Client: The site features a glutamate heading a run of acidic loop residues. It belongs to a BLUF domain-containing protein from Cytophagales: MESCIVYFSRAIEPFEIGPLLAQSQRNNTRWGITGVTLYVRGSVVQVLEGEDQVLRALYQRIEADPRHHQVEHILTRPITQRLFSTWSMGYETISDSQLEEIHTAGALSEDESTFGEEPLVLRIIRTFYEANRHNQMPSLSY

My starting antibody Fv is: VH: EVKLQESGGGLVQPGGSLKLSCATSGFTFSKYRMYWVRQTPEKRLEWVAYITDDEYSIYYPDTVKGRFTISRDNAKNTLYLQMSRLKSEDTAMYYCARFSGSSFSWYWGQGTTVTVSS VL: DIVLTQSPSSLSASLGDTITITCHASQNVLSLLSWYQQKPGNIPKLLIYKASNLHTGVPSRFSGSGSGTGFTLTISSLQPEDIATYYCQQLFSKPKTFGGGTKLEIK

Modelled complex:
Amino acid sequence: MESCIVYFSRAIEPFEIGPLLAQSQRNNTRWGITGVTLYVRGSVVQVLEGEDQVLRALYQRIEADPRHHQVEHILTRPITQRLFSTWSMGYETISDSQLEEIHTAGALSEDESTFGEEPLVLRIIRTFYEANRHNQMPSLSY
Amino acid sequence: EVKLQESGGGLVQPGGSLKLSCATSGFTFSKYRMYWVRQTPEKRLEWVAYITDDEYSIYYPDTVKGRFTISRDNAKNTLYLQMSRLKSEDTAMYYCARFSGSSFSWYWGQGTTVTVSS
Amino acid sequence: DIVLTQSPSSLSASLGDTITITCHASQNVLSLLSWYQQKPGNIPKLLIYKASNLHTGVPSRFSGSGSGTGFTLTISSLQPEDIATYYCQQLFSKPKTFGGGTKLEIK
């Protein structure tokens, strides 16, 4: 069974996203995990997708990691299709208002869930990831 | 109608233990993150623990970590708080709570009183 | 933990007055701050969410403002039913801490 986890954390200063991202990409490739990281001024939002038990074990390690604190679980959901399947760990920066919208959407997910619906917080994260990604100059591969 | 009913409070000596229960109805309990919140005699509000719907993520503030254990039984729609090594500063009204994201508000029970006194 | 400091801790005012209560967060919580009213013998009730949004059924004499670290609850045209303790709560990170409360009394 595949699941996704959405969580928020704060990096402990001094902080560099590069080492965190590189570690996540290596581990995710090894364990068949895909996902994205959204970042603004020490705030990290991460979506992870993978086999449920593998994903839960990884999350426990993340909670114990001394490089950041205030780790906040936003949701865990079973999934039938991955949203970020092409990314071992995608990365984008976001604005403070986008972070606030993600937190608001996460709080709304605590209402009674509609069976089979994509959680709002995941739609918002996907929307911001794709929008911010496309604002970069398209100079890769072409 | 969302209903939360706490029970299991009482008078206990320092170092003692209690287990609180919260019976729920009127919502799909297994789909919601659940919380314990306490209000001290000084009227301070302090959340005490939360547990996710699938029990995977559990959090405690440092003041109770290692002494309190939150748990749930989704088949019985019941939330629990096992309290051990109780201290006088644990004296409070304990509330079971569910957050409503659509209104940014809490559903609360009536509370159960825990008094830690020698 | 994010510490919320409310000021004043108690306040006495006359019917019809306008009063303000402040809440200061020890770190940036964006606009993810709520205000609650707790009347004696009752549980807290939501007044304001996301710093400035009035919860359904709350009188328009209540309003909220602020972002980041500084927030204000304003109550205009004070009524007898406004006798209560008022709390702020941050929803930015766990533990989702409360302020220490402001006790409002009517002279």

Consultant: That is Glu110. Binder residues carry HC or LC, numbered sequentially along each chain; unmarked residues are the target's. Every structure and effect here comes from computational prediction rather than measurement.

Client: Do HC p.Tyr56Val, HC p.Ser102Trp and LC p.Phe92Leu leave binding intact?

Consultant: No, predicted binding falls sharply, with no reliable pose. Originally, HC Tyr56 lies against Arg56 and Tyr59, HC Ser102 hydrogen-bonds to Asp111, and LC Phe92 touches Leu99. Any of these could matter.

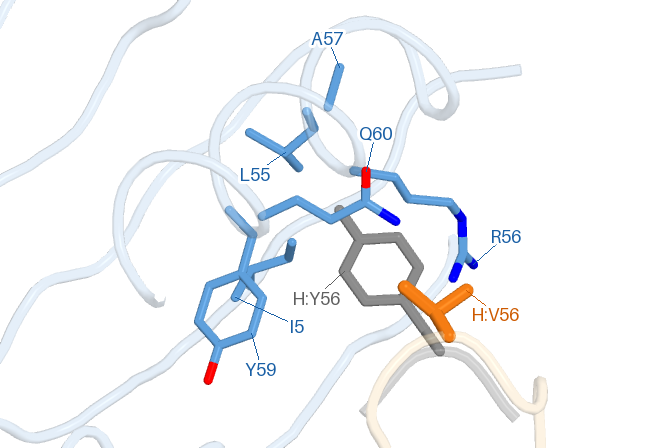
HC p.Tyr56Val overlaid on the earlier pose near Arg56 and Tyr59, with the old side chain gray, the new orange and target residues blue. Throughout, dashed lines are the polar contacts of just the one model drawn; the text counts only contacts that most of the models share.

Client: How would you classify HC p.Arg33Gln with HC p.Phe104Leu?

Consultant: Strongly detrimental, as modelled, and the docking becomes uncertain. HC Phe104 rests on Thr104 and Ala107. HC Arg33 binds the backbone of His73 and Ile74 and salt-bridges Glu110, a charge pairing glutamine cannot supply.

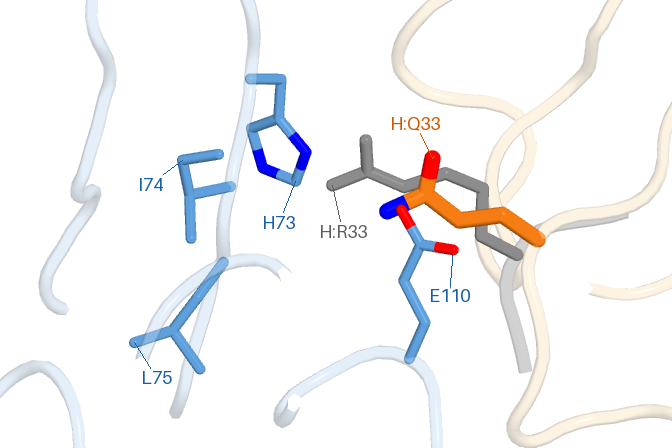
HC p.Arg33Gln beside His73, Ile74 and Glu110.

Client: How would HC p.Thr28Ser, HC p.Thr52Arg and HC p.Tyr56Val change engagement?

Consultant: Predicted engagement weakens greatly, leaving no dependable pose. HC Thr28 normally hydrogen-bonds to Glu112, and HC Thr52 touches His73, where arginine may crowd. Valine again replaces the ring lying against Tyr59.

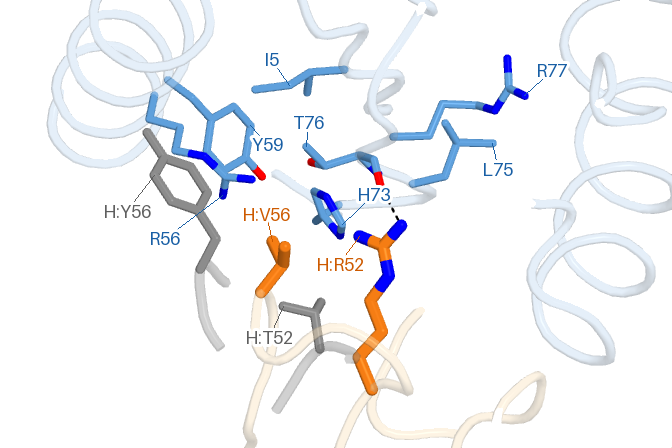
HC p.Tyr56Val and HC p.Thr52Arg near Arg56, Tyr59 and His73.

Client: Would HC p.Ser100Thr with LC p.Ser31Asp make the binder worse or better?

Consultant: Much worse, by prediction, with no convincing placement. The serines only graze Asp111 and Glu100, respectively, so lost contacts explain little. LC Asp31 might repel Glu100.

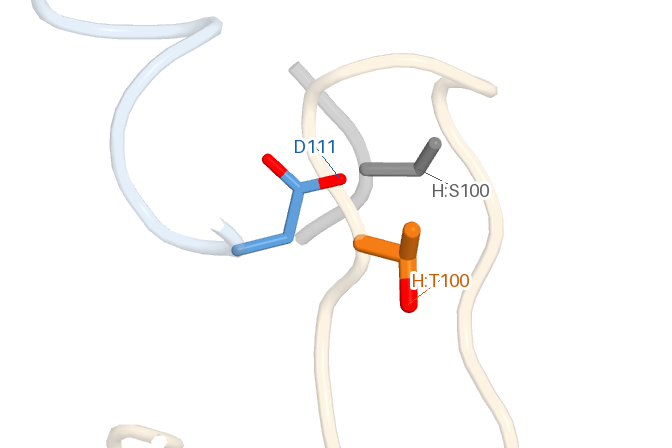
HC p.Ser100Thr beside Asp111.

Client: Do HC p.Asp53Asn, HC p.Tyr56Trp and HC p.Phe104Leu compromise recognition?

Consultant: No, predicted recognition improves, making this the running best. HC Trp56 still covers Arg56 and Tyr59, adds Ile5, Leu55, His73 and Thr76, and hydrogen-bonds to Asp52. HC Leu104 shifts to Leu108, while HC Asn53 makes no lasting contact. The broader packing may offset losing HC Thr28's bonds to Glu112 and HC Asp54's bridge to Arg56. Leucine's tolerance here also points to HC p.Arg33Gln in the earlier setback.

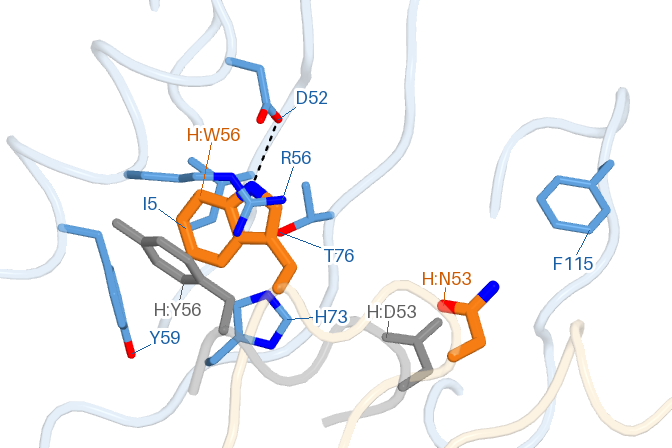
HC p.Tyr56Trp and HC p.Asp53Asn with Ile5, Asp52, Arg56 and Tyr59.

Client: Building on that, what do HC p.Arg33Asp and HC p.Ser57His do?

Consultant: They severely impair predicted binding, and no clear pose emerges. HC Arg33's hydrogen bonds to His73 and Ile74 are at stake, as is HC Ser57's contact with His73. Aspartate near Glu110 and Asp111 probably brings repulsion.

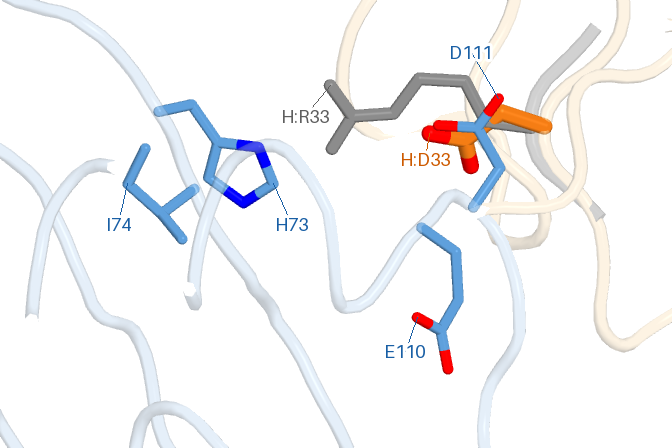
HC p.Arg33Asp near His73, Ile74, Glu110 and Asp111.

Client: Does binding survive HC p.Trp56Thr, HC p.Ser100Thr and HC p.Gly101Trp?

Consultant: No, it is predicted to drop steeply, with the pose unresolved. Threonine cannot span HC Trp56's broad patch. HC Ser100 only brushes Asp111, but HC Gly101 binds it through the backbone, which tryptophan might disturb.

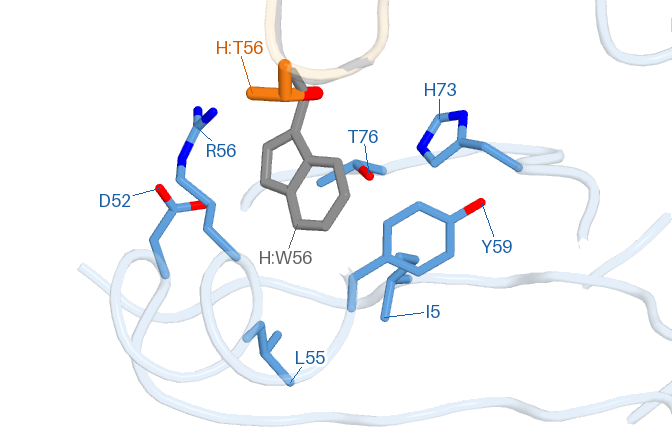
HC p.Trp56Thr overlaid on the earlier pose near Ile5, Arg56 and Tyr59.

Client: Is HC p.Tyr32Ile with LC p.Leu32Tyr enhancing, neutral or detrimental?

Consultant: Heavily detrimental in the prediction. Yet HC Ile32 keeps the Asp111 contact, and LC Tyr32 retains packing on Thr104 while adding hydrogen bonds to it and Glu100's backbone. The contacts don't explain this loss.

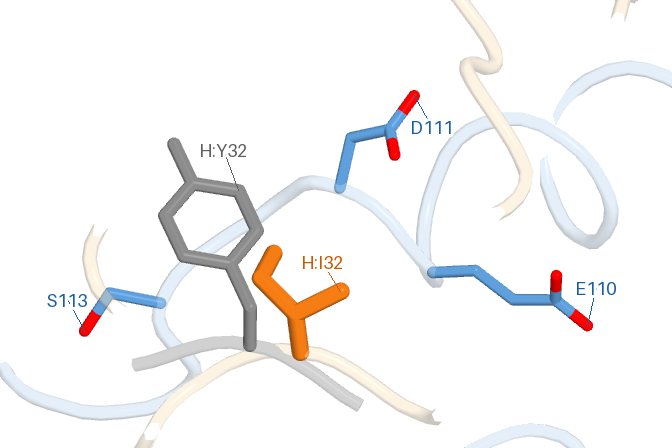
HC p.Tyr32Ile beside Glu110, Asp111 and Ser113.

Client: What happens to engagement with HC p.Phe99Tyr and LC p.Ser93Lys?

Consultant: It is expected to weaken. HC Tyr99 grazes only Ala107, where phenylalanine also brushed Glu110 and Asp111. LC Lys93 gains a hydrogen bond to Gln70, but LC Gln27 loses its own, and HC Gly101 releases Asp111. That trade seems unfavorable.

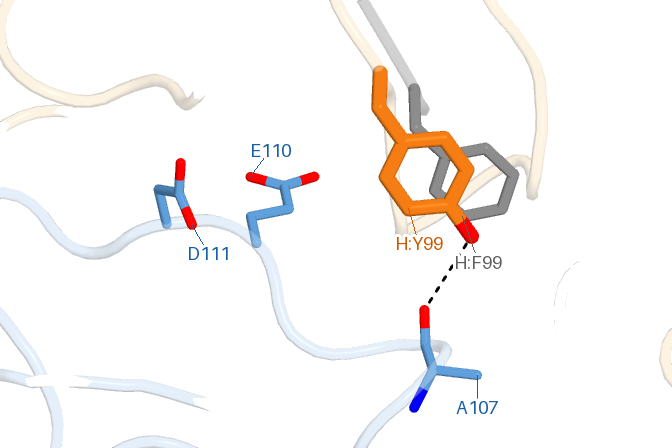
HC p.Phe99Tyr near Ala107, Glu110 and Asp111.

Client: Hypothetically, worse or better with HC p.Trp56Leu, HC p.Phe99His and HC p.Gly101Arg?

Consultant: Better, as computed, so this becomes the running best. HC Leu56 covers a smaller patch of Arg56, Tyr59 and Gln60. HC His99 settles against Ala107, and HC Arg101 meets Leu108, replacing glycine's bond to Asp111. The pose shifts: HC Asp54 regains Arg56 and HC Ser57 bonds to Glu63, while some LC contacts lapse. Positive charge plausibly suits the acidic loop, but no substitution is isolated.

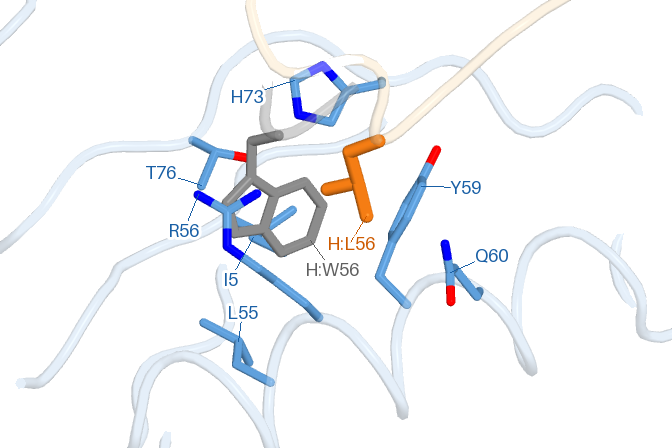
HC p.Trp56Leu beside Arg56, Tyr59 and Gln60.

Client: From there, do HC p.Arg101Asn, HC p.Ser102His and LC p.Leu30Arg compromise recognition?

Consultant: Yes, modelled recognition suffers badly, without a trustworthy pose. HC Arg101 and, faintly, HC Ser102 touch Leu108, while LC Leu30 nestles against Asp96, Leu99 and Glu100. Losing the arginine's charge or the leucine's packing could each hurt.

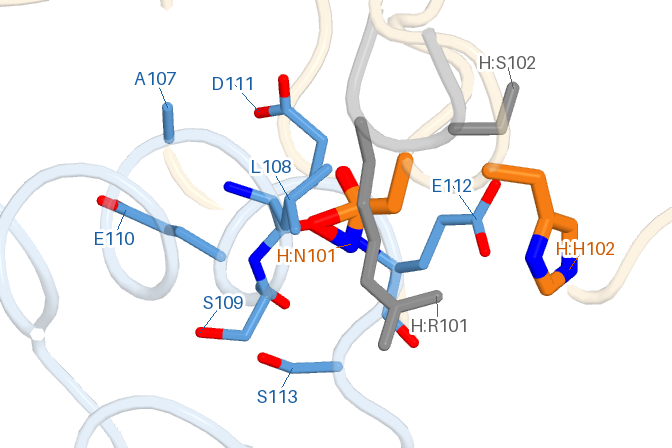
HC p.Arg101Asn and HC p.Ser102His near Leu108, Glu110 and Asp111.

Client: Explain what HC p.Tyr32Asn, HC p.Asp54Arg and LC p.Ser93Ile do.

Consultant: They impair predicted binding. HC Arg54 turns a salt bridge with Arg56 into a meeting of like charges. HC Asn32 gives up tyrosine's packing on Glu112, and HC Arg33 loses its Glu110 bridge. These losses apparently outweigh LC Ile93's new packing against Arg10 and Gln70.

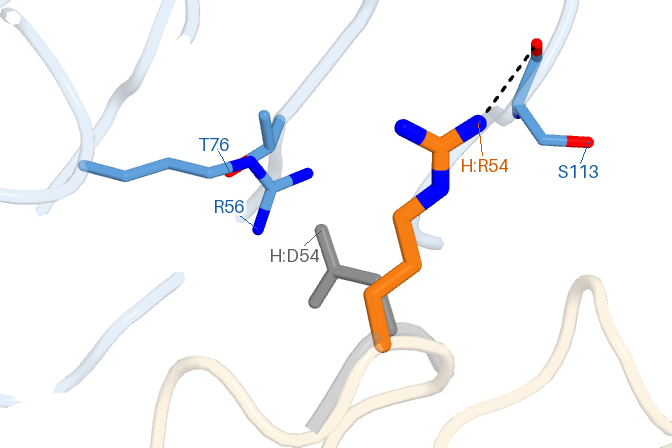
HC p.Asp54Arg beside Arg56.

Client: Do HC p.Arg101Tyr, HC p.Ser102Asn and LC p.Ser93Thr leave binding intact?

Consultant: No, predicted binding is far poorer and the pose indeterminate. The serines make only glancing contacts, so removing HC Arg101 from Leu108 and the acidic loop is a suspect, though HC Ser102 again changes with it.

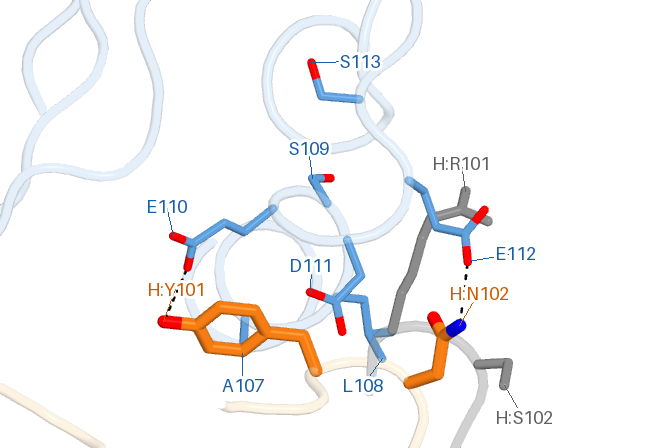
HC p.Arg101Tyr and HC p.Ser102Asn near Leu108, Glu110 and Asp111.

Client: How do you classify HC p.Ser100Asn with LC p.Ser93Leu?

Consultant: Enhancing, by prediction, and both carry forward. LC Leu93 lies against Arg10, where serine merely skimmed Gln70 and Glu72. HC Asn100 newly brushes Leu108, and HC Asn53 gains a hydrogen bond to Ser113. Leucine may suit Arg10's aliphatic stem, though the credit is shared.

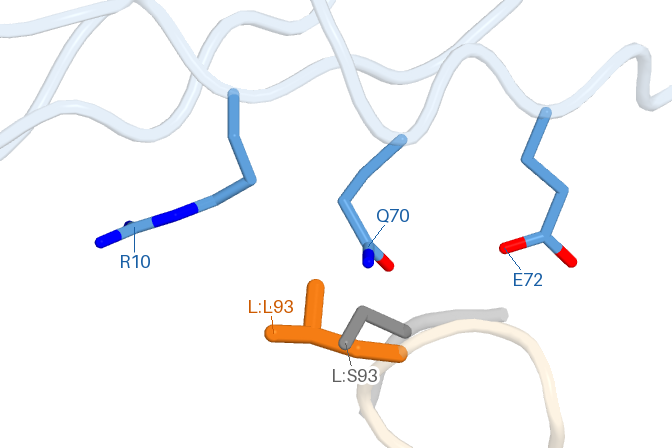
LC p.Ser93Leu near Arg10, Gln70 and Glu72.

Client: Which candidate is best overall?

Consultant: That last one, predicted to bind far better than the start, with a confident interface: VH: EVKLQESGGGLVQPGGSLKLSCATSGFTFSKYRMYWVRQTPEKRLEWVAYITNDELSIYYPDTVKGRFTISRDNAKNTLYLQMSRLKSEDTAMYYCARHNRSSLSWYWGQGTTVTVSS VL: DIVLTQSPSSLSASLGDTITITCHASQNVLSLLSWYQQKPGNIPKLLIYKASNLHTGVPSRFSGSGSGTGFTLTISSLQPEDIATYYCQQLFLKPKTFGGGTKLEIK

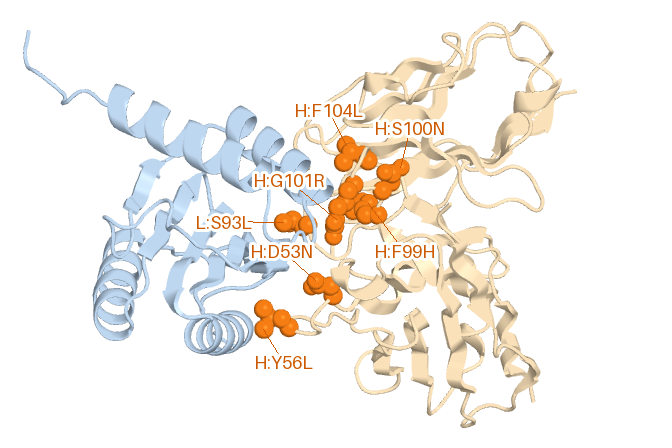
The final complex, with the target pale blue, the binder pale orange and substituted side chains as orange spheres.

Client: So what does this target want?

Consultant: The predictions favor positive charge and hydrogen-bond donors at Glu110 and Asp111, supplied by HC Arg33, Tyr35, Asn53, His99 and Arg101. They also favor HC Asp54 opposite Arg56 and LC Lys96 opposite Glu72. For packing, they prefer leucine or an aromatic at HC 56 against Arg56 and Tyr59, HC Leu104 on Leu108, LC Leu30 and LC Phe92 on Leu99, and LC Leu93 on Arg10.

They disfavor like charges facing each other, short beta-branched residues at HC 56, threonine at HC 100, and replacing HC Tyr32, Arg33, Arg101 or Ser102. Every candidate combines substitutions, so each preference remains an inference.